Substitutions in a nanobody designed against a HigA antitoxin

The target is a HigA family addiction module antitoxin from Pseudomonas.

Target sequence: MKHSHPGPLLTRRYLEPLGLKAQDLAVAMGISKSQLSRVLNGKCAITADVALRLEFVLGASAEMWMNVQREHDLAVSREGFDASKLTCLTHLWNDKGLEGEGSK

Starting nanobody, numbered sequentially along the chain: QVQLVESGGGLVQPGGSLRLSCVDSRSISDRTIGNWYRQAPGKERELVAALFLHDQTVYADSVKGRFTISRDNAKNTVYLQMRDLKPEDTAVYYCNLFDTVTGEASPWGQGTQVTVSS

Structure prediction before any mutation:
């Protein structure tokens, strides 16, 4: 239900049970410690490249990491989203909405 | 229940060698991440070596070039070959296995004592 950044998930599900520091995983992934630390701390997104490296090294699917990142990004954006100056166009083809907007 | 046993420790002189074994009742495969840790008295447990998927290995700086982690799937065993042992290597050594198929780590075992002294 919560859509936390994938960084804490990586820490809780992998680093902690394995007893690994960020540097240990970064070496295995072939990326810098600073790059990995930013992801772990939620300061930047997991990219597709990072997700593929995680899949290679740890076995969790790249799709899983990207889905967690996607859900996080939408949750954050929805919290501040303001539709008051937008126009729903579903009336152009009927009075029903595809995203829950338009006519019923 | 999974049961993990470390063995192969002992008393050795500086410069000596030991090979530690980590045996698990579960099958070990190319999909298993294996790790060795150590804990000296009064210190925190630290990673010594890790064997990730695709034979990617990571070593603590203090043991690089001296220790080698490996796996024998037929024997369900992960090894730590230790060479050129130093008094600083004295600790209880622990193994941990992570099954990437199930997403579960092994429980910690009791460890095996390595003592390096004259």
């Amino acid at each position: 239900m919560k859509h936390s950044h994938p960084g804490p998930l990586l820490t809780r599900r992998y680093l902690e049970p394995l007893g690994l520091k960020a540097q240990d995983l970064a070496v295995a992934m072939g990326i810098s410690k600073s790059q990995l630390s930013r992801v772990l701390n939620g300061k930047c997104a997991i990219t597709a490249d990072v997700a593929l490296r995680l899949e290679f090294v740890l076995g969790a699917s790249a799709e899983m990491w990207m889905n967690v990142q996607r859900e996080h990004d939408l949750a954050v954006s929805r919290e501040g989203f303001d539709a008051s100056k937008l126009t729903c166009l579903t009336h152009l083809w009927n009075d029903k909405g595809l995203e829950g907007e338009g006519s019923k | 229940q999974v049961q993990l046993v470390e063995s192969g420790g002992g008393l050795v002189q500086p410069g000596g060698s030991l090979r530690l074994s980590c045996v698990d009742s579960r099958s070990i495969s190319d999909r298993t991440i294996g790790n060795w840790y150590r804990q000296a008295p009064g210190k925190e447990r630290e990673l010594v070596a890790a064997l990730f998927l695709h034979d990617q290995t990571v070593y603590a700086d203090s043991v690089k070039g001296r220790f080698t982690i490996s796996r024998d799937n037929a024997k369900n065993t992960v090894y730590l070959q230790m060479r050129d042992l130093k008094p600083e290597d004295t600790a209880v050594y622990y193994c941990n296995l992570f099954d990437t198929v199930t997403g579960e780590a092994s429980p910690w075992g009791q460890g095996t004592q390595v003592t390096v002294s004259s």

All structures and binding outcomes described here come from prediction, and none has been measured.

The first trial changes R to K at position 31, in the binder's CDR1, and is predicted to be tolerated, with no real change in rank. Neither side chain keeps steady contact with the target, so exchanging one positive charge for another has little to disturb. The starting nanobody remains the best design so far.

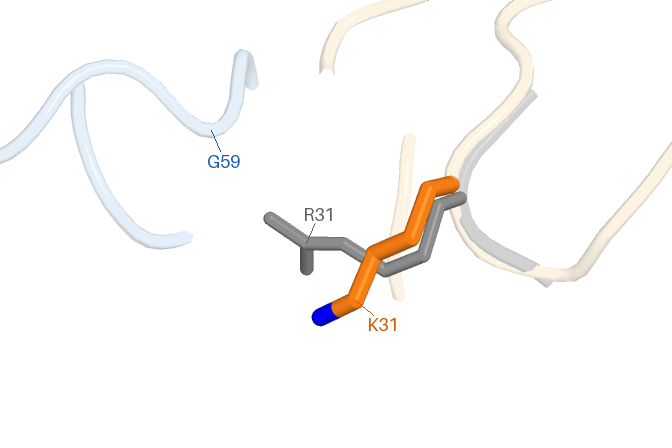
R to K at binder position 31 is shown near target G59, with the old side chain gray, the new one orange and the target blue. Only one of the repeated predictions is pictured each time, with dashes for its possible hydrogen bonds; the text goes by what most predictions agree on, which may be fewer bonds.

With H to G at position 54, in CDR2, the design ranks far lower. Binder H54 lies against target F56 and hydrogen bonds to its backbone, whereas the glycine variant cannot be placed reliably. Removing the ring and making the loop more flexible may both contribute.

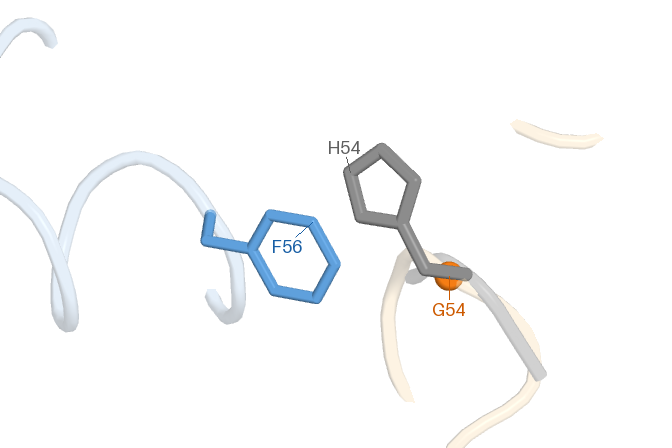
H to G at position 54 is shown by target F56, with the variant laid onto the earlier pose.

Changing N to H at position 96, in CDR3, leaves the modelled interaction about as strong as before. Binder N96 only grazes target P17 and L18. The histidine hydrogen bonds to the P17 backbone and rests on L18, while binder N35 gains a hydrogen bond to the L18 backbone. These added contacts bring no clear benefit, and the substitution is not kept.

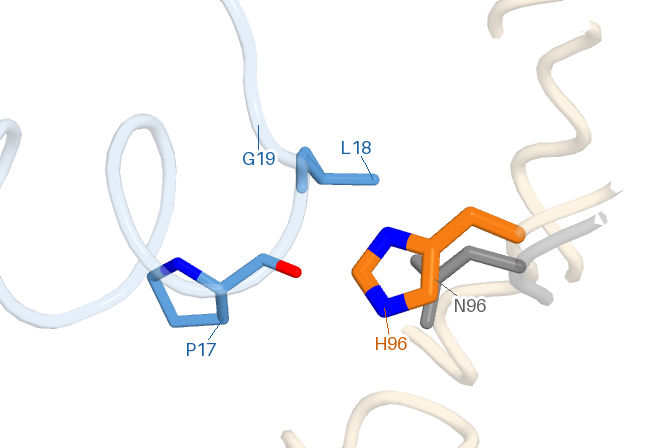
N to H at position 96 is shown with target P17, L18 and G19.

F to G at position 98, also in CDR3, makes the modelled interaction weaker. The phenylalanine covers Y14 and L18 on a target helix, and without it the model is unsure where the binder sits. Glycine probably leaves this hydrophobic patch uncovered.

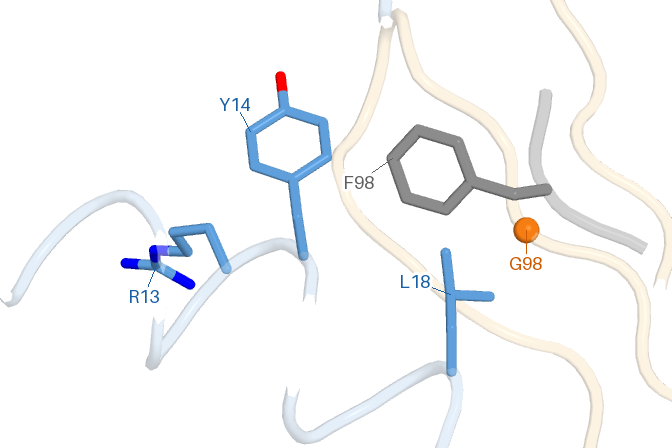
F to G at position 98 is shown with target R13, Y14 and L18.

The next trial combines R to F at position 31, I to L at position 33, Q to R at position 56 and G to Q at position 103, and it ranks lower. In the starting binder, I33 touches target L18 and L58, Q56 touches target F56, G103 just reaches target R13, and R31 has no steady partner. The variant has no dependable pose, and the loss cannot be assigned to any one substitution.

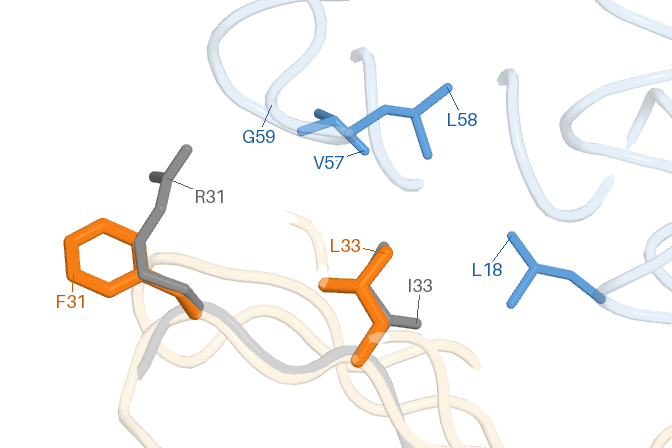
I to L at position 33 and R to F at position 31 are overlaid on the earlier pose near target L18, V57, L58 and G59.

V to K at position 58, in CDR2, is predicted to be very damaging. The binder's valine fits against D24, V27 and A28 on a target helix. Lysine could in principle pair with D24, but no convincing complex emerges, which suggests that a long, charged side chain suits this close, largely nonpolar contact poorly.

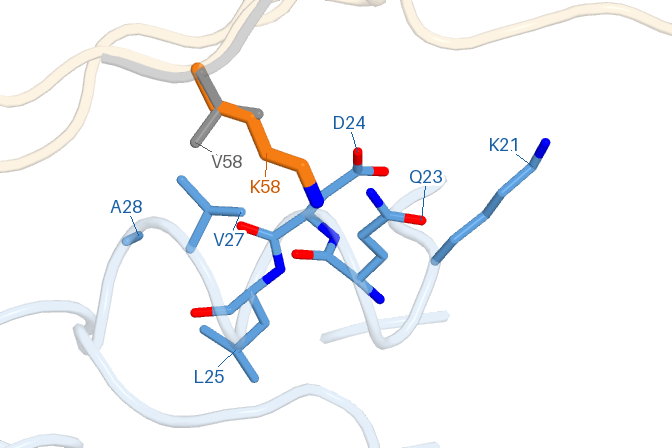
V to K at position 58 is overlaid on the earlier pose beside target D24, V27 and A28.

After F to W at position 52, in CDR2, the design is much less likely to bind, by the model. Binder F52 sits among target L20, A28, V57 and L58, a hydrophobic cluster drawn from separate stretches of the chain. Tryptophan preserves the aromatic character, yet the pose becomes uncertain. Its larger ring system may not fit the space.

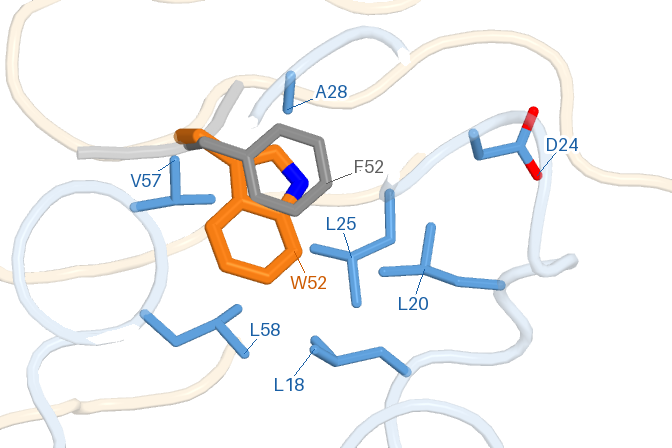
W replaces F at position 52 among target L20, A28, V57 and L58, with the variant laid onto the earlier pose.

The modelled interaction gets much weaker with L to S at position 53, in CDR2. Binder L53 makes a backbone-to-backbone hydrogen bond with target V57 and packs against V57 and L58. Serine has the same backbone groups, but its variant finds no reliable placement, so the leucine side chain seems to matter as well.

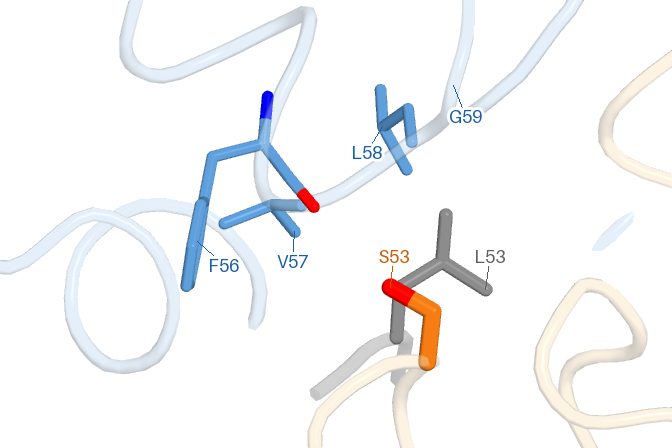
L to S at position 53 is overlaid on the earlier pose next to target V57 and L58.

F to R at position 52 ranks far lower. The model can no longer dock the binder convincingly where the phenyl ring meets target L20, A28, V57 and L58. Burying a charge among these residues is probably costly, and together with the tryptophan result this suggests that the site selects for both size and hydrophobicity.

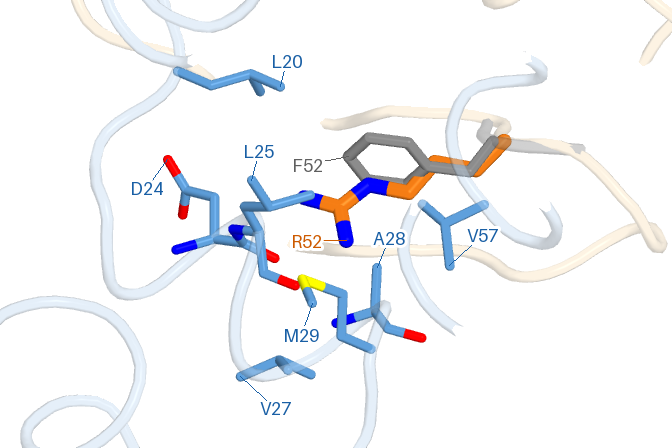
F to R at position 52 is overlaid on the earlier pose near target L20, D24, A28 and V57.

A trial with I to L at position 33, H to G at position 54, D to G at position 55 and F to Y at position 98 is predicted to be severely damaging. Binder I33, H54 and F98 all touch the target beforehand, D55 has no steady contact, and the variant's pose is unresolved. Glycine at position 54 causes a large drop alone and could account for this one, so little can be said about the other substitutions.

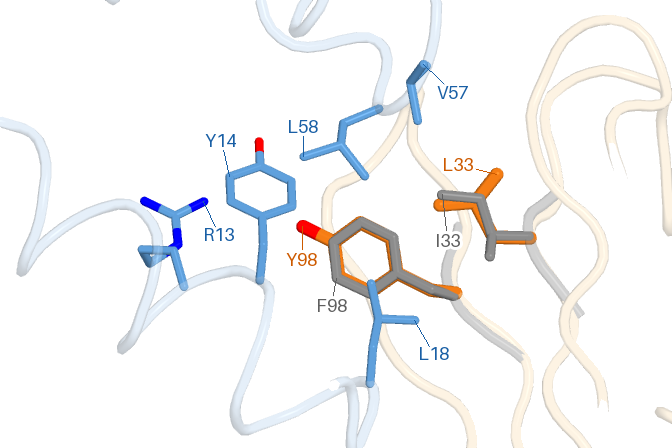
F to Y at position 98 and I to L at position 33 are overlaid on the earlier pose with target Y14, L18 and L58.

L to V at position 53 leaves the design far less likely to bind, by the model. Valine is still hydrophobic, but no trustworthy pose replaces the one in which leucine meets target V57 and L58. Being shorter and branched closer to the backbone, it may fail to reach the same surface.

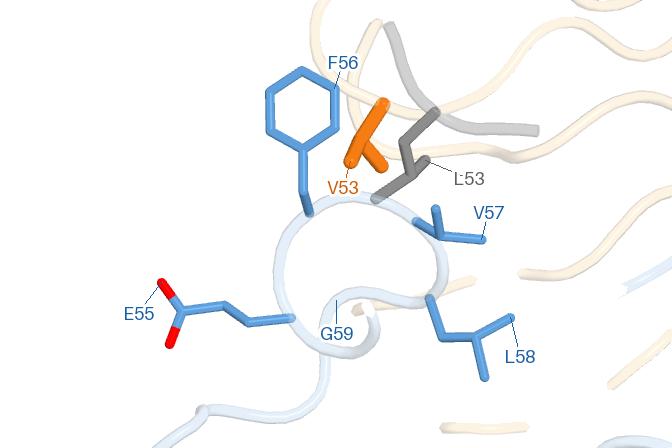
L to V at position 53 is shown with target F56, V57, L58 and G59.

With L to G at position 53, the modelled interaction is much weaker. The side chain that meets target V57 and L58 is gone, and the binder's position is again in doubt. Serine, valine and glycine all offer less nonpolar bulk than leucine, whose packing may help hold the backbone hydrogen bond in place. The starting nanobody is still the best design so far.

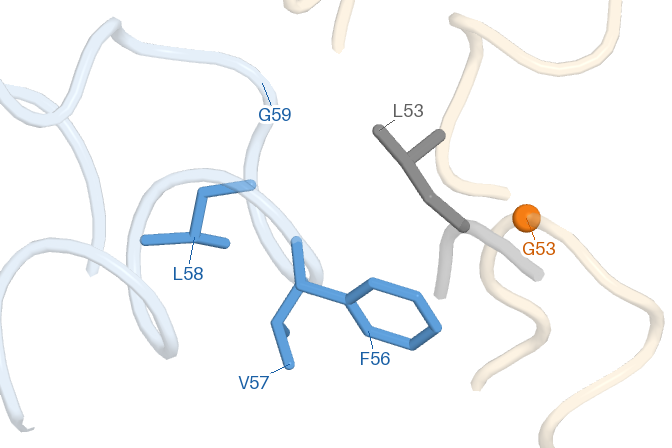
L to G at position 53 is overlaid on the earlier pose by target V57 and L58.

G to L at position 103, in CDR3, is predicted to be advantageous. Where glycine only brushes target R13, leucine packs against both R13 and Y14, and binder R31 also gains a hydrogen bond to the backbone of target G59. The benefit plausibly comes from covering the tyrosine ring and the nonpolar stem of the arginine. This variant becomes the best design so far.

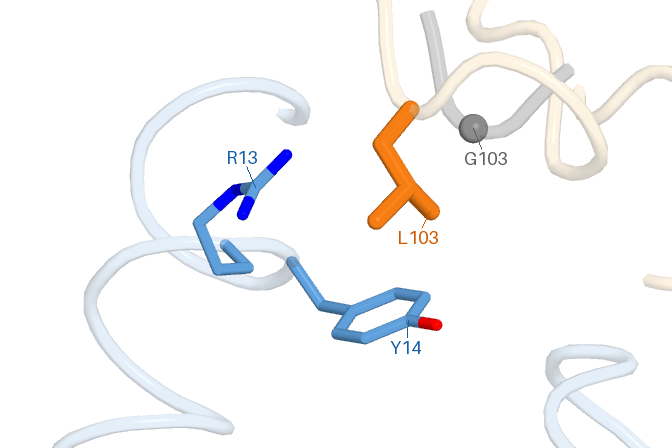
G to L at position 103 is shown against target R13 and Y14.

On that design, Q to I at position 56, in CDR2, makes the modelled interaction stronger. Glutamine touches only target F56, while isoleucine keeps that contact and adds target A28. A nonpolar side chain appears better matched to these neighbours, even though binder L103 loses touch with target R13. The best design so far now carries both L103 and I56.

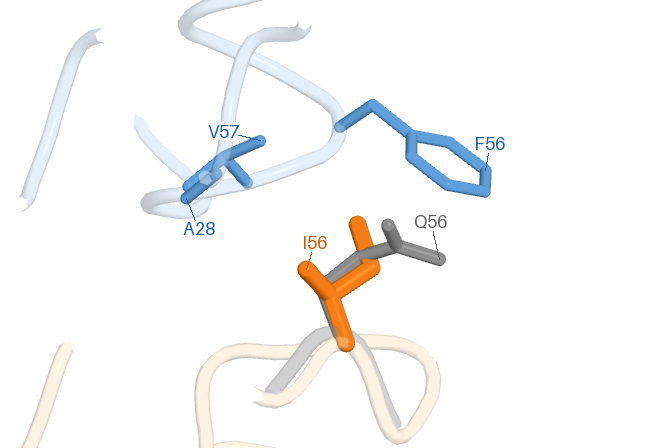
Q to I at position 56 is shown with target A28, F56 and V57.

A to L at position 105, in CDR3, is predicted to be tolerated, with about the same rank. Both residues rest on target P17. Elsewhere, binder V58 gains contact with target D24, but binder I33 and F98 lose their packing on L18 and P17 respectively, and binder N35 loses its hydrogen bond to the L18 backbone. The gains and losses may offset each other, and the substitution is not adopted.

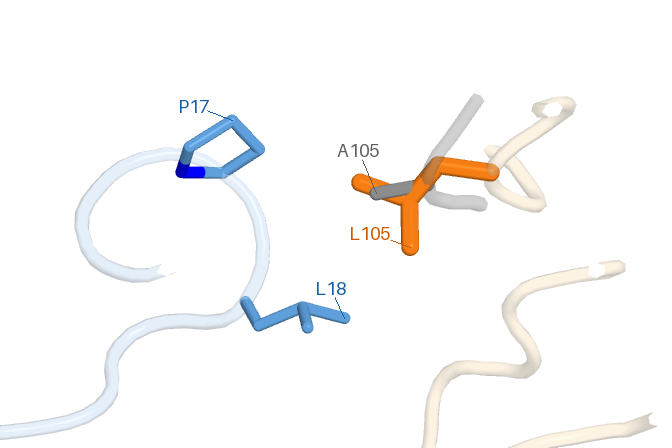
A to L at position 105 is shown with target P17 and L18.

F to L at position 98 ranks lower than the best design so far. Here the phenylalanine spans target Y14, P17 and L18, whereas leucine reaches only L18. With the surrounding binder residues unchanged, the smaller side chain seems to cover too little of the helix.

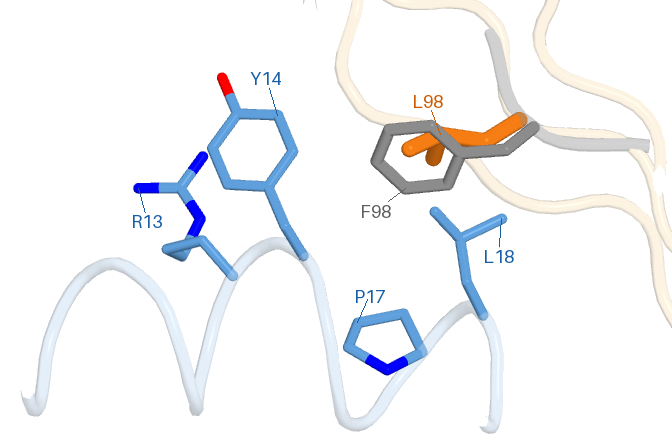
F to L at position 98 is shown with target Y14, P17 and L18.

Together, N to V at position 35, F to L at position 98, T to G at position 100 and A to L at position 105 make the design more likely to bind, by the model. In CDR1, V35 packs on target L18 in place of the asparagine's hydrogen bond to that residue's backbone. Binder L98 now reaches target Y14 as well as L18, and L105 stays on P17. Position 100 gives up the threonine's contact with target L58, and the glycine backbone hydrogen bonds to target Y14. Binder I33, Y37 and V58 also pick up packing on target Y14, L18 and D24, respectively.

Since L98 alone ranks lower and L105 alone is neutral, the result suggests that their surroundings matter, perhaps because glycine lets CDR3 settle differently against the helix. No single substitution can be credited, and all four pass into the best design so far.

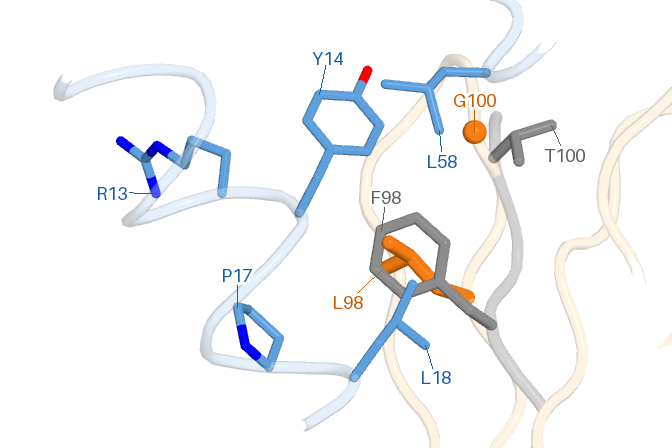
F to L at position 98 and T to G at position 100 are shown with target Y14, P17, L18 and L58.

L to I at position 105 leaves the rank essentially unchanged. Isoleucine sits on target P17 as leucine does, and binder V35 adds a contact with target L20. The position seems undemanding about the shape of a nonpolar side chain, and leucine is retained.

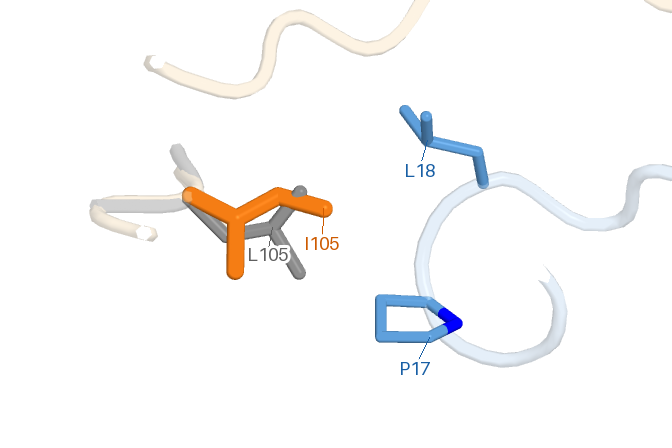
L to I at position 105 is shown with target P17 and L18.

Combining R to Y at position 31, V to N at position 35, I to R at position 56 and L to Q at position 103 makes the modelled interaction far weaker. Binder R31 has no steady contact at this stage, but V35 meets target L18, I56 meets A28 and F56, and L103 meets R13 and Y14. The variant yields no credible pose. Putting polar or charged residues at these hydrophobic contacts is a likely cause, though the individual effects cannot be separated.

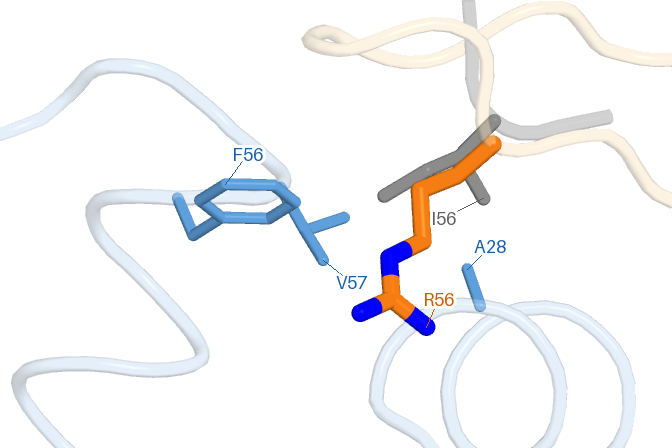
I to R at position 56 is shown with target A28, F56 and V57.

The best design overall carries V35, I56, L98, G100, L103 and L105. It ranks far higher than the starting nanobody, and its interface is predicted with confidence.

Final sequence: QVQLVESGGGLVQPGGSLRLSCVDSRSISDRTIGVWYRQAPGKERELVAALFLHDITVYADSVKGRFTISRDNAKNTVYLQMRDLKPEDTAVYYCNLLDGVTLELSPWGQGTQVTVSS

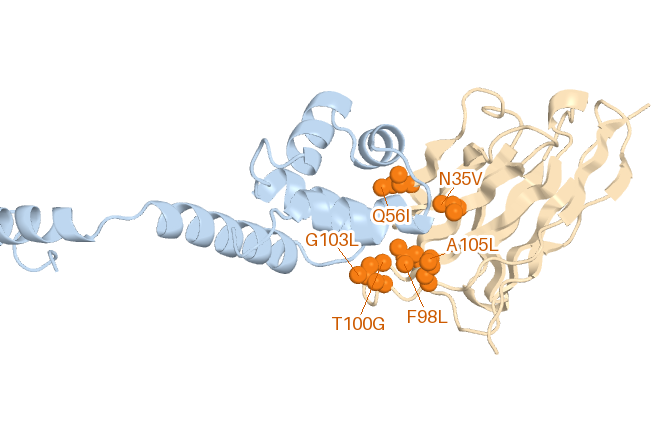
The final complex is shown with the target pale blue, the binder pale orange and the side chains that differ from the start as orange spheres.

Against this target, the predictions favor close hydrophobic packing supported by hydrogen bonds to the target's backbone. CDR2 is the most sensitive region tested. It needs phenylalanine at position 52 among target L20, A28, V57 and L58, leucine at 53 with its backbone paired to target V57, and histidine at 54 against target F56. Isoleucine at 56 and a compact valine at 58 extend the cover over target A28. Framework residues Y37, which hydrogen bonds to the backbone of target L18 and G19, and L47, on target L20 and D24, also contribute contacts but are untested.

Along the target helix bearing R13, Y14, P17 and L18, the predictions favor leucine at binder position 103 and a sizeable hydrophobic residue at 98. Phenylalanine is preferred there in the original setting, while leucine serves in the company of V35, G100 and L105. Position 105 accepts each of the aliphatic residues tried. The predictions argue against a larger ring at 52, positive charge at 52 or 58, smaller side chains at 53, and glycine at 54 or 98. More tentatively, they disfavor polar replacements for the hydrophobic residues at 35, 56 and 103, which are tested only as a group.